Q: Which surface of the target, a transposase family protein from the Cardinium endosymbiont of Tipula unca, does this nanobody cover?

Target: MALTYKKLSKYPHSLRRLVGIELSQLNAILTSLTPIWSKHLRNSYDRPGRYYKHDLGSMVSLLLIYYRSYTTQEFVGYLFDLDKSNVCRIIKKLEPLLASRF

Starting nanobody: QVQLVESGGGLVQAEGSLRLSCLVSGDVDDYLEAGWYRQAPGKQREFVARIYFNGGPDYADSVRGRFTISKDNSKKTLYLQMGSLQPEDTAVYYCRLIISRSYWGQGTQVTVSS

Predicted structure:
Amino acid sequence: MALTYKKLSKYPHSLRRLVGIELSQLNAILTSLTPIWSKHLRNSYDRPGRYYKHDLGSMVSLLLIYYRSYTTQEFVGYLFDLDKSNVCRIIKKLEPLLASRF
Amino acid sequence: QVQLVESGGGLVQAEGSLRLSCLVSGDVDDYLEAGWYRQAPGKQREFVARIYFNGGPDYADSVRGRFTISKDNSKKTLYLQMGSLQPEDTAVYYCRLIISRSYWGQGTQVTVSS
């Protein structure tokens, strides 16, 4: 079974070790990103196209694990059941939004 | 799966009030957005109001002060309280939910007579 925000949030101690911040801090980040990410999705659905497989919490968790572990995009993709191209797209889109938080 | 069921539309006189409801079925624990849009005859669908699941509401300028969006998480229902209605508010009203993808209701007709 793939990692998700829902699974990680059930085990706050393990979440902290994997993503490098407390669950409460992750939730604060998600709250602040929600209007920004929602606007991105709104604008994307004005055109025919693709949508993201995972929820915002899972994608932010993926990004934080990637930065903390210095691992490959293929490895975090395996953990979250995403191929490398989708991981790359997630990182490219979310990284600028998170940069002002860390 | 997420489904949206709209109700509360109808005919109302100018200056009247109406409350629209949107029942959300399925998993709604995602932390993005719910909102209302409208489409008048011959016009493009336009934003009316939105509320973030962890934040406050946002309104189109044309309805600010007259409409109130709210939610009741225990009933999984989104509301639009419309007051001081005018004929230009006549439209089909749609609820929209944004999670990891966008979901739309089928719409409910609101007609405001002068």
């Amino acid at each position: 079974m793939a990692l998700t925000y829902k699974k990680l949030s059930k085990y706050p101690h393990s979440l902290r070790r994997l993503v490098g911040i407390e669950l409460s801090q992750l939730n604060a980040i998600l709250t602040s990103l929600t209007p920004i990410w929602s606007k991105h999705l709104r604008n994307s659905y004005d055109r025919p196209g693709r949508y993201y497989k995972h929820d915002l919490g899972s994608m932010v968790s993926l990004l934080l694990i990637y930065y903390r572990s210095y691992t490959t995009q293929e490895f975090v993709g395996y953990l979250f059941d995403l191929d490398k191209s989708n991981v790359c797209r997630i990182i490219k889109k979310l990284e600028p939004l998170l940069a002002s938080r860390f | 799966q997420v489904q949206l069921v709209e109700s509360g539309g109808g005919l109302v006189q100018a200056e009247g009030s109406l409350r629209l409801s949107c029942l959300v079925s399925g998993d709604v624990d995602d932390y993005l957005e719910a909102g209302w849009y409208r489409q008048a005859p011959g016009k493009q669908r336009e934003f009316v109001a939105r509320i973030y699941f962890n934040g406050g509401p946002d309104y189109a300028d044309s309805v600010r002060g007259r409409f109130t969006i709210s939610k009741d998480n225990s009933k999984k229902t989104l509301y639009l309280q419309m007051g001081s209605l005018q004929p230009e508010d006549t439209a089909v009203y749609y609820c929209r939910l944004i999670i990891s993808r966008s979901y739309w209701g089928q719409g409910t007709q609101v007609t405001v007579s002068s």

A: Mainly a helical face bearing target T34, W37, S38, L41 and R42, with Y45 and Y51 beyond it. Numbering is sequential along each chain, not by antibody convention. All structures and binding effects here are computed estimates, not measurements. Each variant is compared with the template, the best design so far.

Q: Is R96V with R101K and S102F deleterious to binding?

A: Yes, it is predicted to be deleterious. In CDR3, R96 lies against target R42, R101 against Y45 and Y51, and S102 against Y45. The variant has no reliable pose, so no substitution can be singled out.

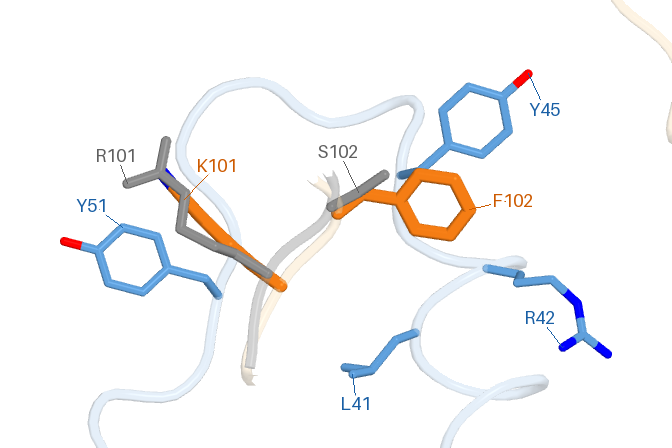
R101K and S102F near target R42, Y45 and Y51, with old side chains gray, new ones orange and target residues blue. Each close-up shows one of several predicted models, with close polar atoms joined by dashes; the description keeps to bonds found in a majority of the models.

Q: I'm tempted to drop Y52L with R101D. Would I miss a better binder?

A: No, predicted binding declines sharply, and the pose becomes uncertain. Binder Y52, in CDR2, rests on target T34 and P35. Losing that ring or reversing the charge at 101 could be responsible.

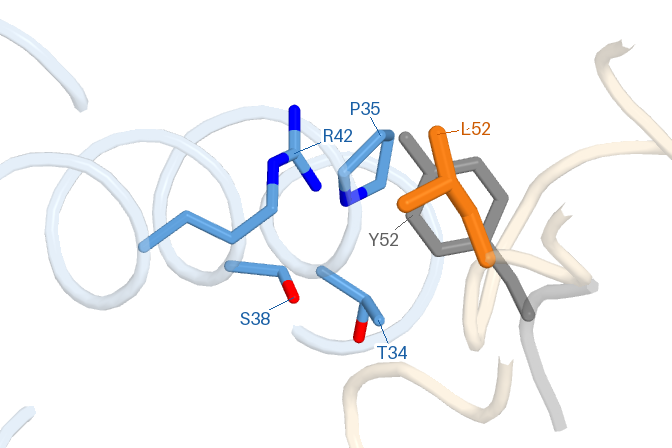
Y52L overlaid on the template's pose, near target T34 and P35.

Q: What would you anticipate from E33D, R101P and S102G together?

A: A large predicted decline, without a dependable pose. E33, in CDR1, hydrogen-bonds to target S38 and forms a salt bridge with R42. Aspartate has less reach, while proline and glycine may reshape CDR3 beside target Y45.

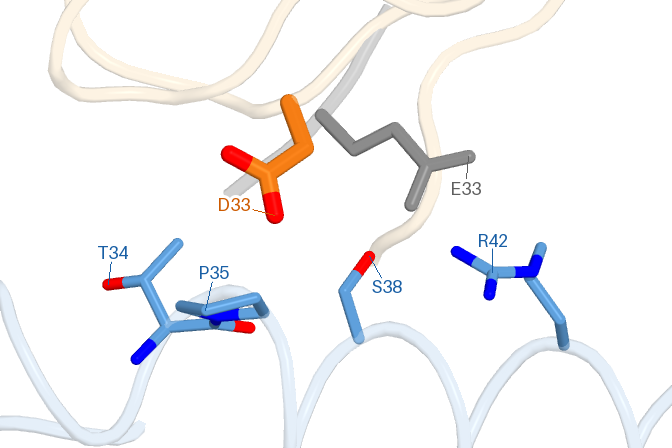
E33D overlaid on the template's pose, near target S38 and R42.

Q: Do D30M and F53W make a weaker binder?

A: No, a much stronger one in the predictions, and it becomes the template. In CDR1, D30 only grazes target D55, whereas M30 packs against L30, D55 and L56. In CDR2, F53 has no stable contact, whereas W53 reaches target Y5, N27 and L30. Binder D27 also gains a salt bridge to target K6, though CDR3 releases Y45. The pair probably buries more nonpolar surface and removes an acid from beside another acid.

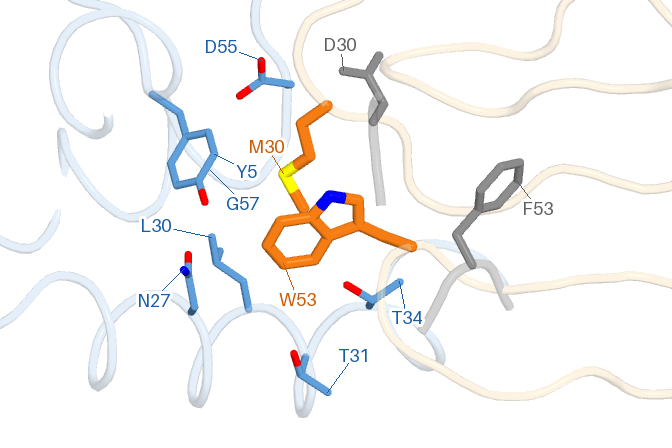
D30M and F53W among target Y5, N27, L30 and D55.

Q: Is binding lower or higher after E33L?

A: Far lower, as modelled, with no convincing pose. Leucine can supply neither the hydrogen bond to target S38 nor the salt bridge to R42, which suggests that these polar links anchor the binder.

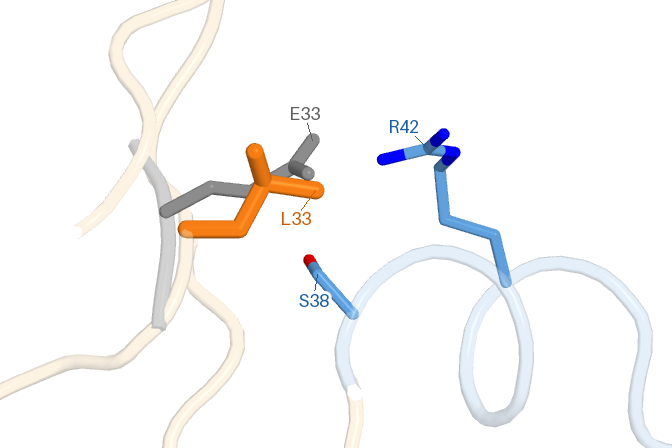
E33L overlaid on the template's pose, near target S38 and R42.

Q: Is S102Y deleterious?

A: No, it is predicted to be advantageous and joins the template. Serine hardly reaches target D46, while tyrosine packs against Y45, plausibly restoring a foothold for CDR3. Binder W53 gains contact with target T34 and binder S100 with H54, although some packing elsewhere is lost.

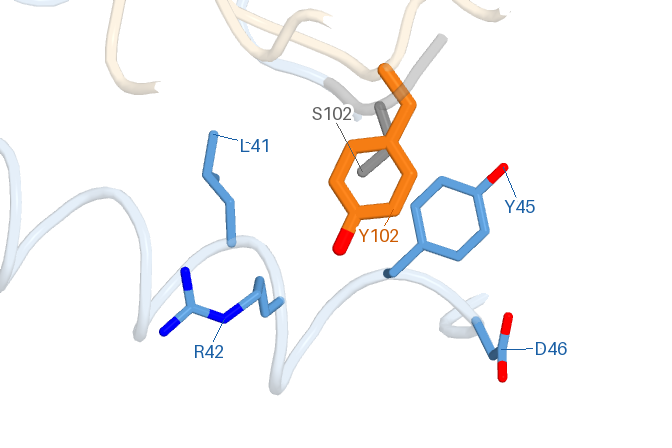
S102Y beside target Y45 and D46.

Q: Would dropping the variant with D29I, A34M and S100Y mean missing a better binder?

A: No, expected binding falls steeply. In the template, D29 touches target K6, S100 meets target Y52 and H54, and A34 makes no lasting contact. The variant has no trustworthy pose to show what goes wrong.

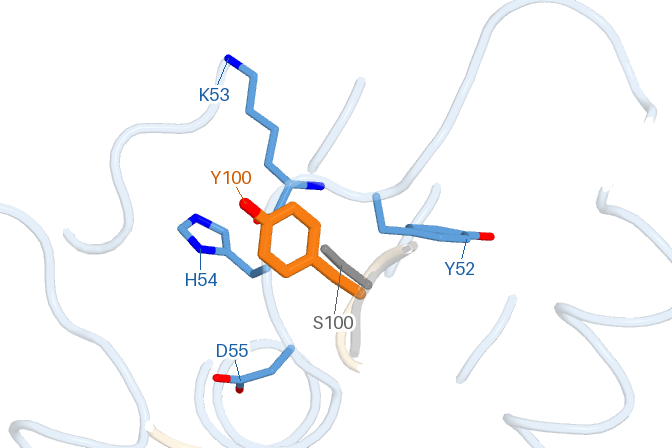
S100Y overlaid on the template's pose, near target Y52, K53 and H54.

Q: What would you anticipate from D29I, D58E and S100Y?

A: A predicted improvement, and all three are kept. I29 adds target Y5 to the K6 contact. Y100 gives up serine's hydrogen bond to the target Y52 backbone but spreads across Y52, K53 and H54. Position 58 stays off the interface, so broader packing is the likely benefit. That points to A34M as the previous variant's problem, perhaps through crowding within the nanobody, though D58E also differs.

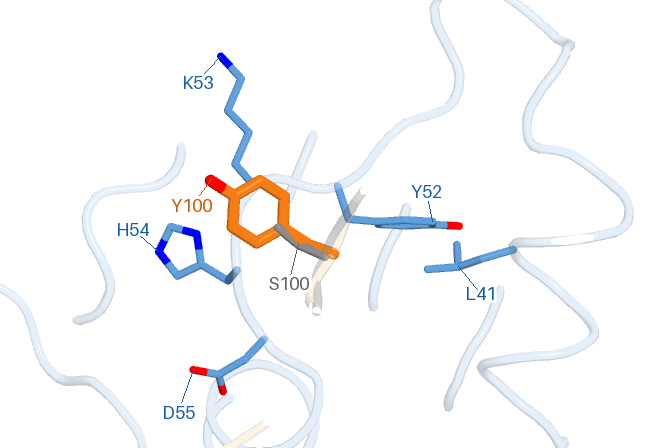
S100Y against target Y52, K53 and H54.

Q: Do N54G, G56S and I99V weaken the binder?

A: No, they are predicted to strengthen it, giving a new template. G54 loses asparagine's hydrogen bond to target T31, but neighboring W53 now packs there. Position 56 remains without steady contact, and V99 touches target D55 as isoleucine does. Glycine may let W53 settle, but the contacts do not clearly explain the gain.

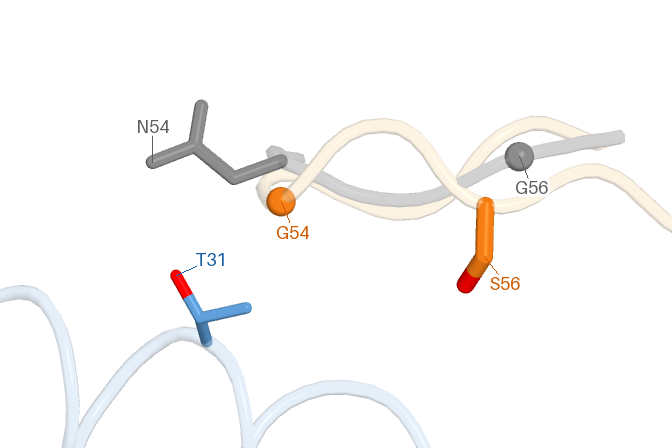
N54G and G56S, shown with target T31.

Q: Is binding lower or higher after Y100R?

A: Lower, by prediction. Y100 covers target Y52, K53 and H54, and its backbone hydrogen-bonds to that of G49. Arginine bonds to the K53 backbone but loses G49 and Y52, and binder V99 leaves target D55. A ring seems to fit this loop better than a flexible, charged chain.

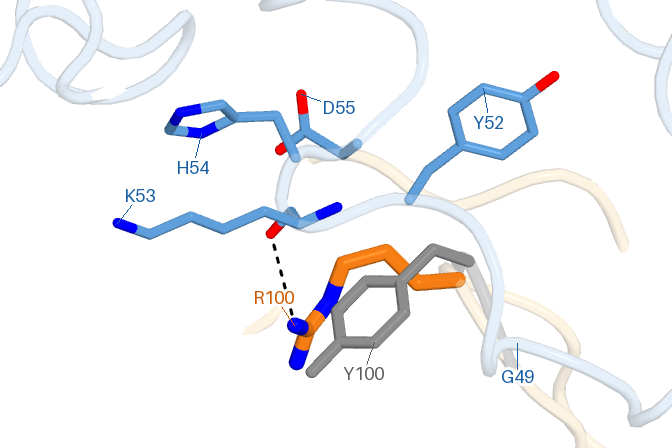
Y100R near target G49, Y52, K53 and H54.

Q: Is V99Y deleterious?

A: Yes, in the predictions. Tyrosine still touches target D55, but binder Y100 loses its bond to target G49 and its packing on target Y52. The extra bulk probably displaces its neighbor.

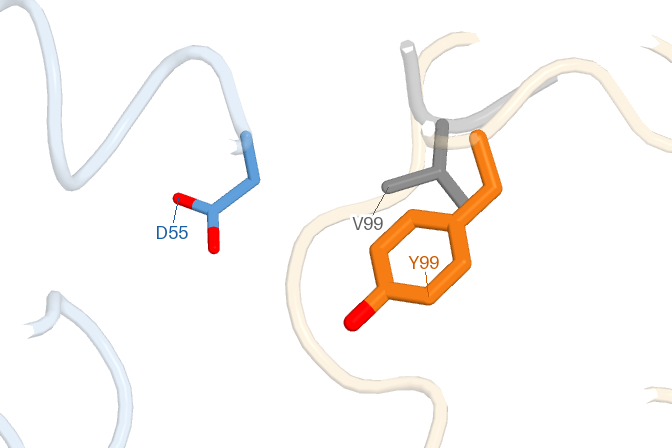
V99Y beside target D55.

Q: I'm tempted to drop M30V. Would I miss a better binder?

A: No, modelled binding is much poorer. M30 spans target Y5, L30, D55 and G57, while valine reaches only Y5, and CDR3 loses contacts with target P48 and G49. This site appears to need methionine's length as well as its nonpolar character.

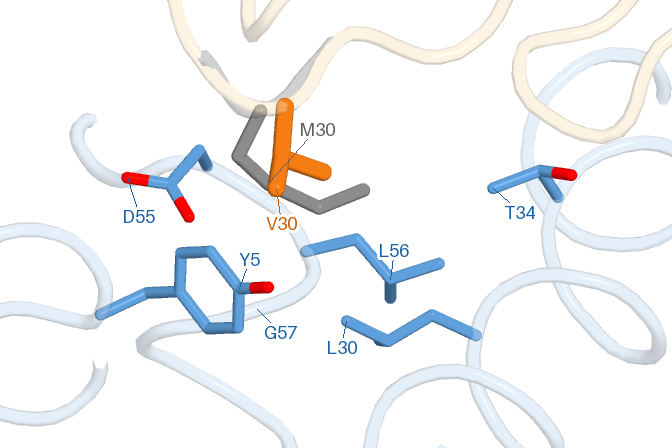
M30V among target Y5, L30, D55 and G57.

Q: If you tried E33D with Y100S, what would you anticipate?

A: A large computed decline. D33 preserves the links to target S38 and R42. S100 hydrogen-bonds to the target Y52 backbone but loses G49, K53 and H54. The missing ring is the likelier cause, although neither substitution is isolated here.

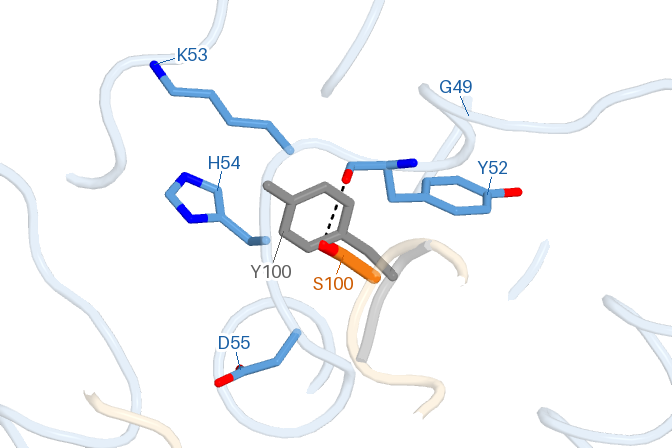
Y100S near target G49, Y52, K53 and H54.

Q: Do D27T, Y31F and G54N make a weaker binder?

A: Yes, far weaker by prediction, with no credible pose. Threonine cannot replace the salt bridge from D27 to target K6. Binder Y31 and G54 only brush the helix around target T34, but changing them could also contribute.

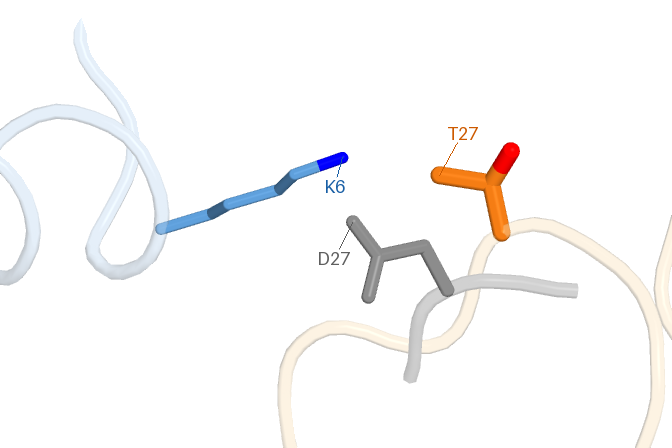
D27T overlaid on the template's pose, near target K6.

Q: Is binding lower or higher after V99M?

A: It is predicted to be lower. Valine rests on target D55, while methionine finds no consistent contact. Considering tyrosine too, a compact, branched side chain seems best at holding this part of CDR3.

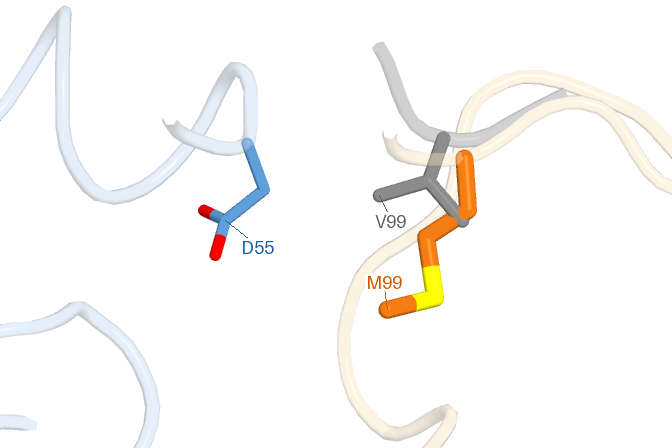
V99M near target D55.

Q: Is R101Q deleterious?

A: No, it is predicted to be neutral, and the template keeps arginine. Both side chains pack on target P48, so the positive charge seems dispensable there.

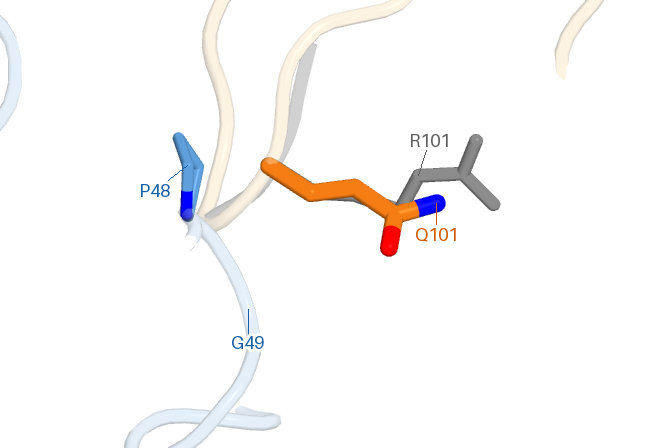
R101Q beside target P48 and G49.

Q: Which design comes out best overall?

A: The one carrying D29I, D30M, F53W, N54G, G56S, D58E, I99V, S100Y and S102Y. It is predicted to bind far better than the starting nanobody, with a confidently modelled interface.

Final nanobody: QVQLVESGGGLVQAEGSLRLSCLVSGDVIMYLEAGWYRQAPGKQREFVARIYWGGSPEYADSVRGRFTISKDNSKKTLYLQMGSLQPEDTAVYYCRLIVYRYYWGQGTQVTVSS

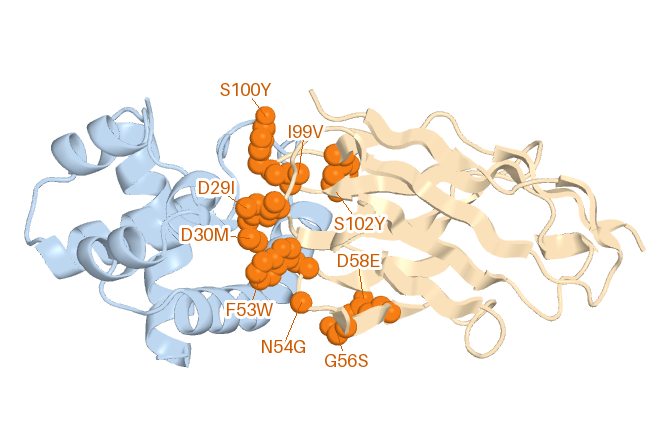
The final complex, with the target pale blue, the binder pale orange and side chains that differ from the start as orange spheres.

Q: What does this target want from a binder?

A: The predictions favor nonpolar packing flanked by acidic anchors. Around target Y5, L30 and T34, they favor the long M30 and broad W53, with I29 and L32 alongside. Binder E33 pairs with target S38 and R42, and binder D27 with target K6. In CDR3, they favor a compact branched residue at 99, tyrosine at 100 across target Y52 to H54, and tyrosine at 102, which ends up against target P48. Position 101 accepts arginine or glutamine.

They disfavor a short side chain at 30, leucine at 33, long or bulky residues at 99, and arginine or probably serine at 100. A34M, Y52L and D27T are suspect, but appear only alongside other substitutions.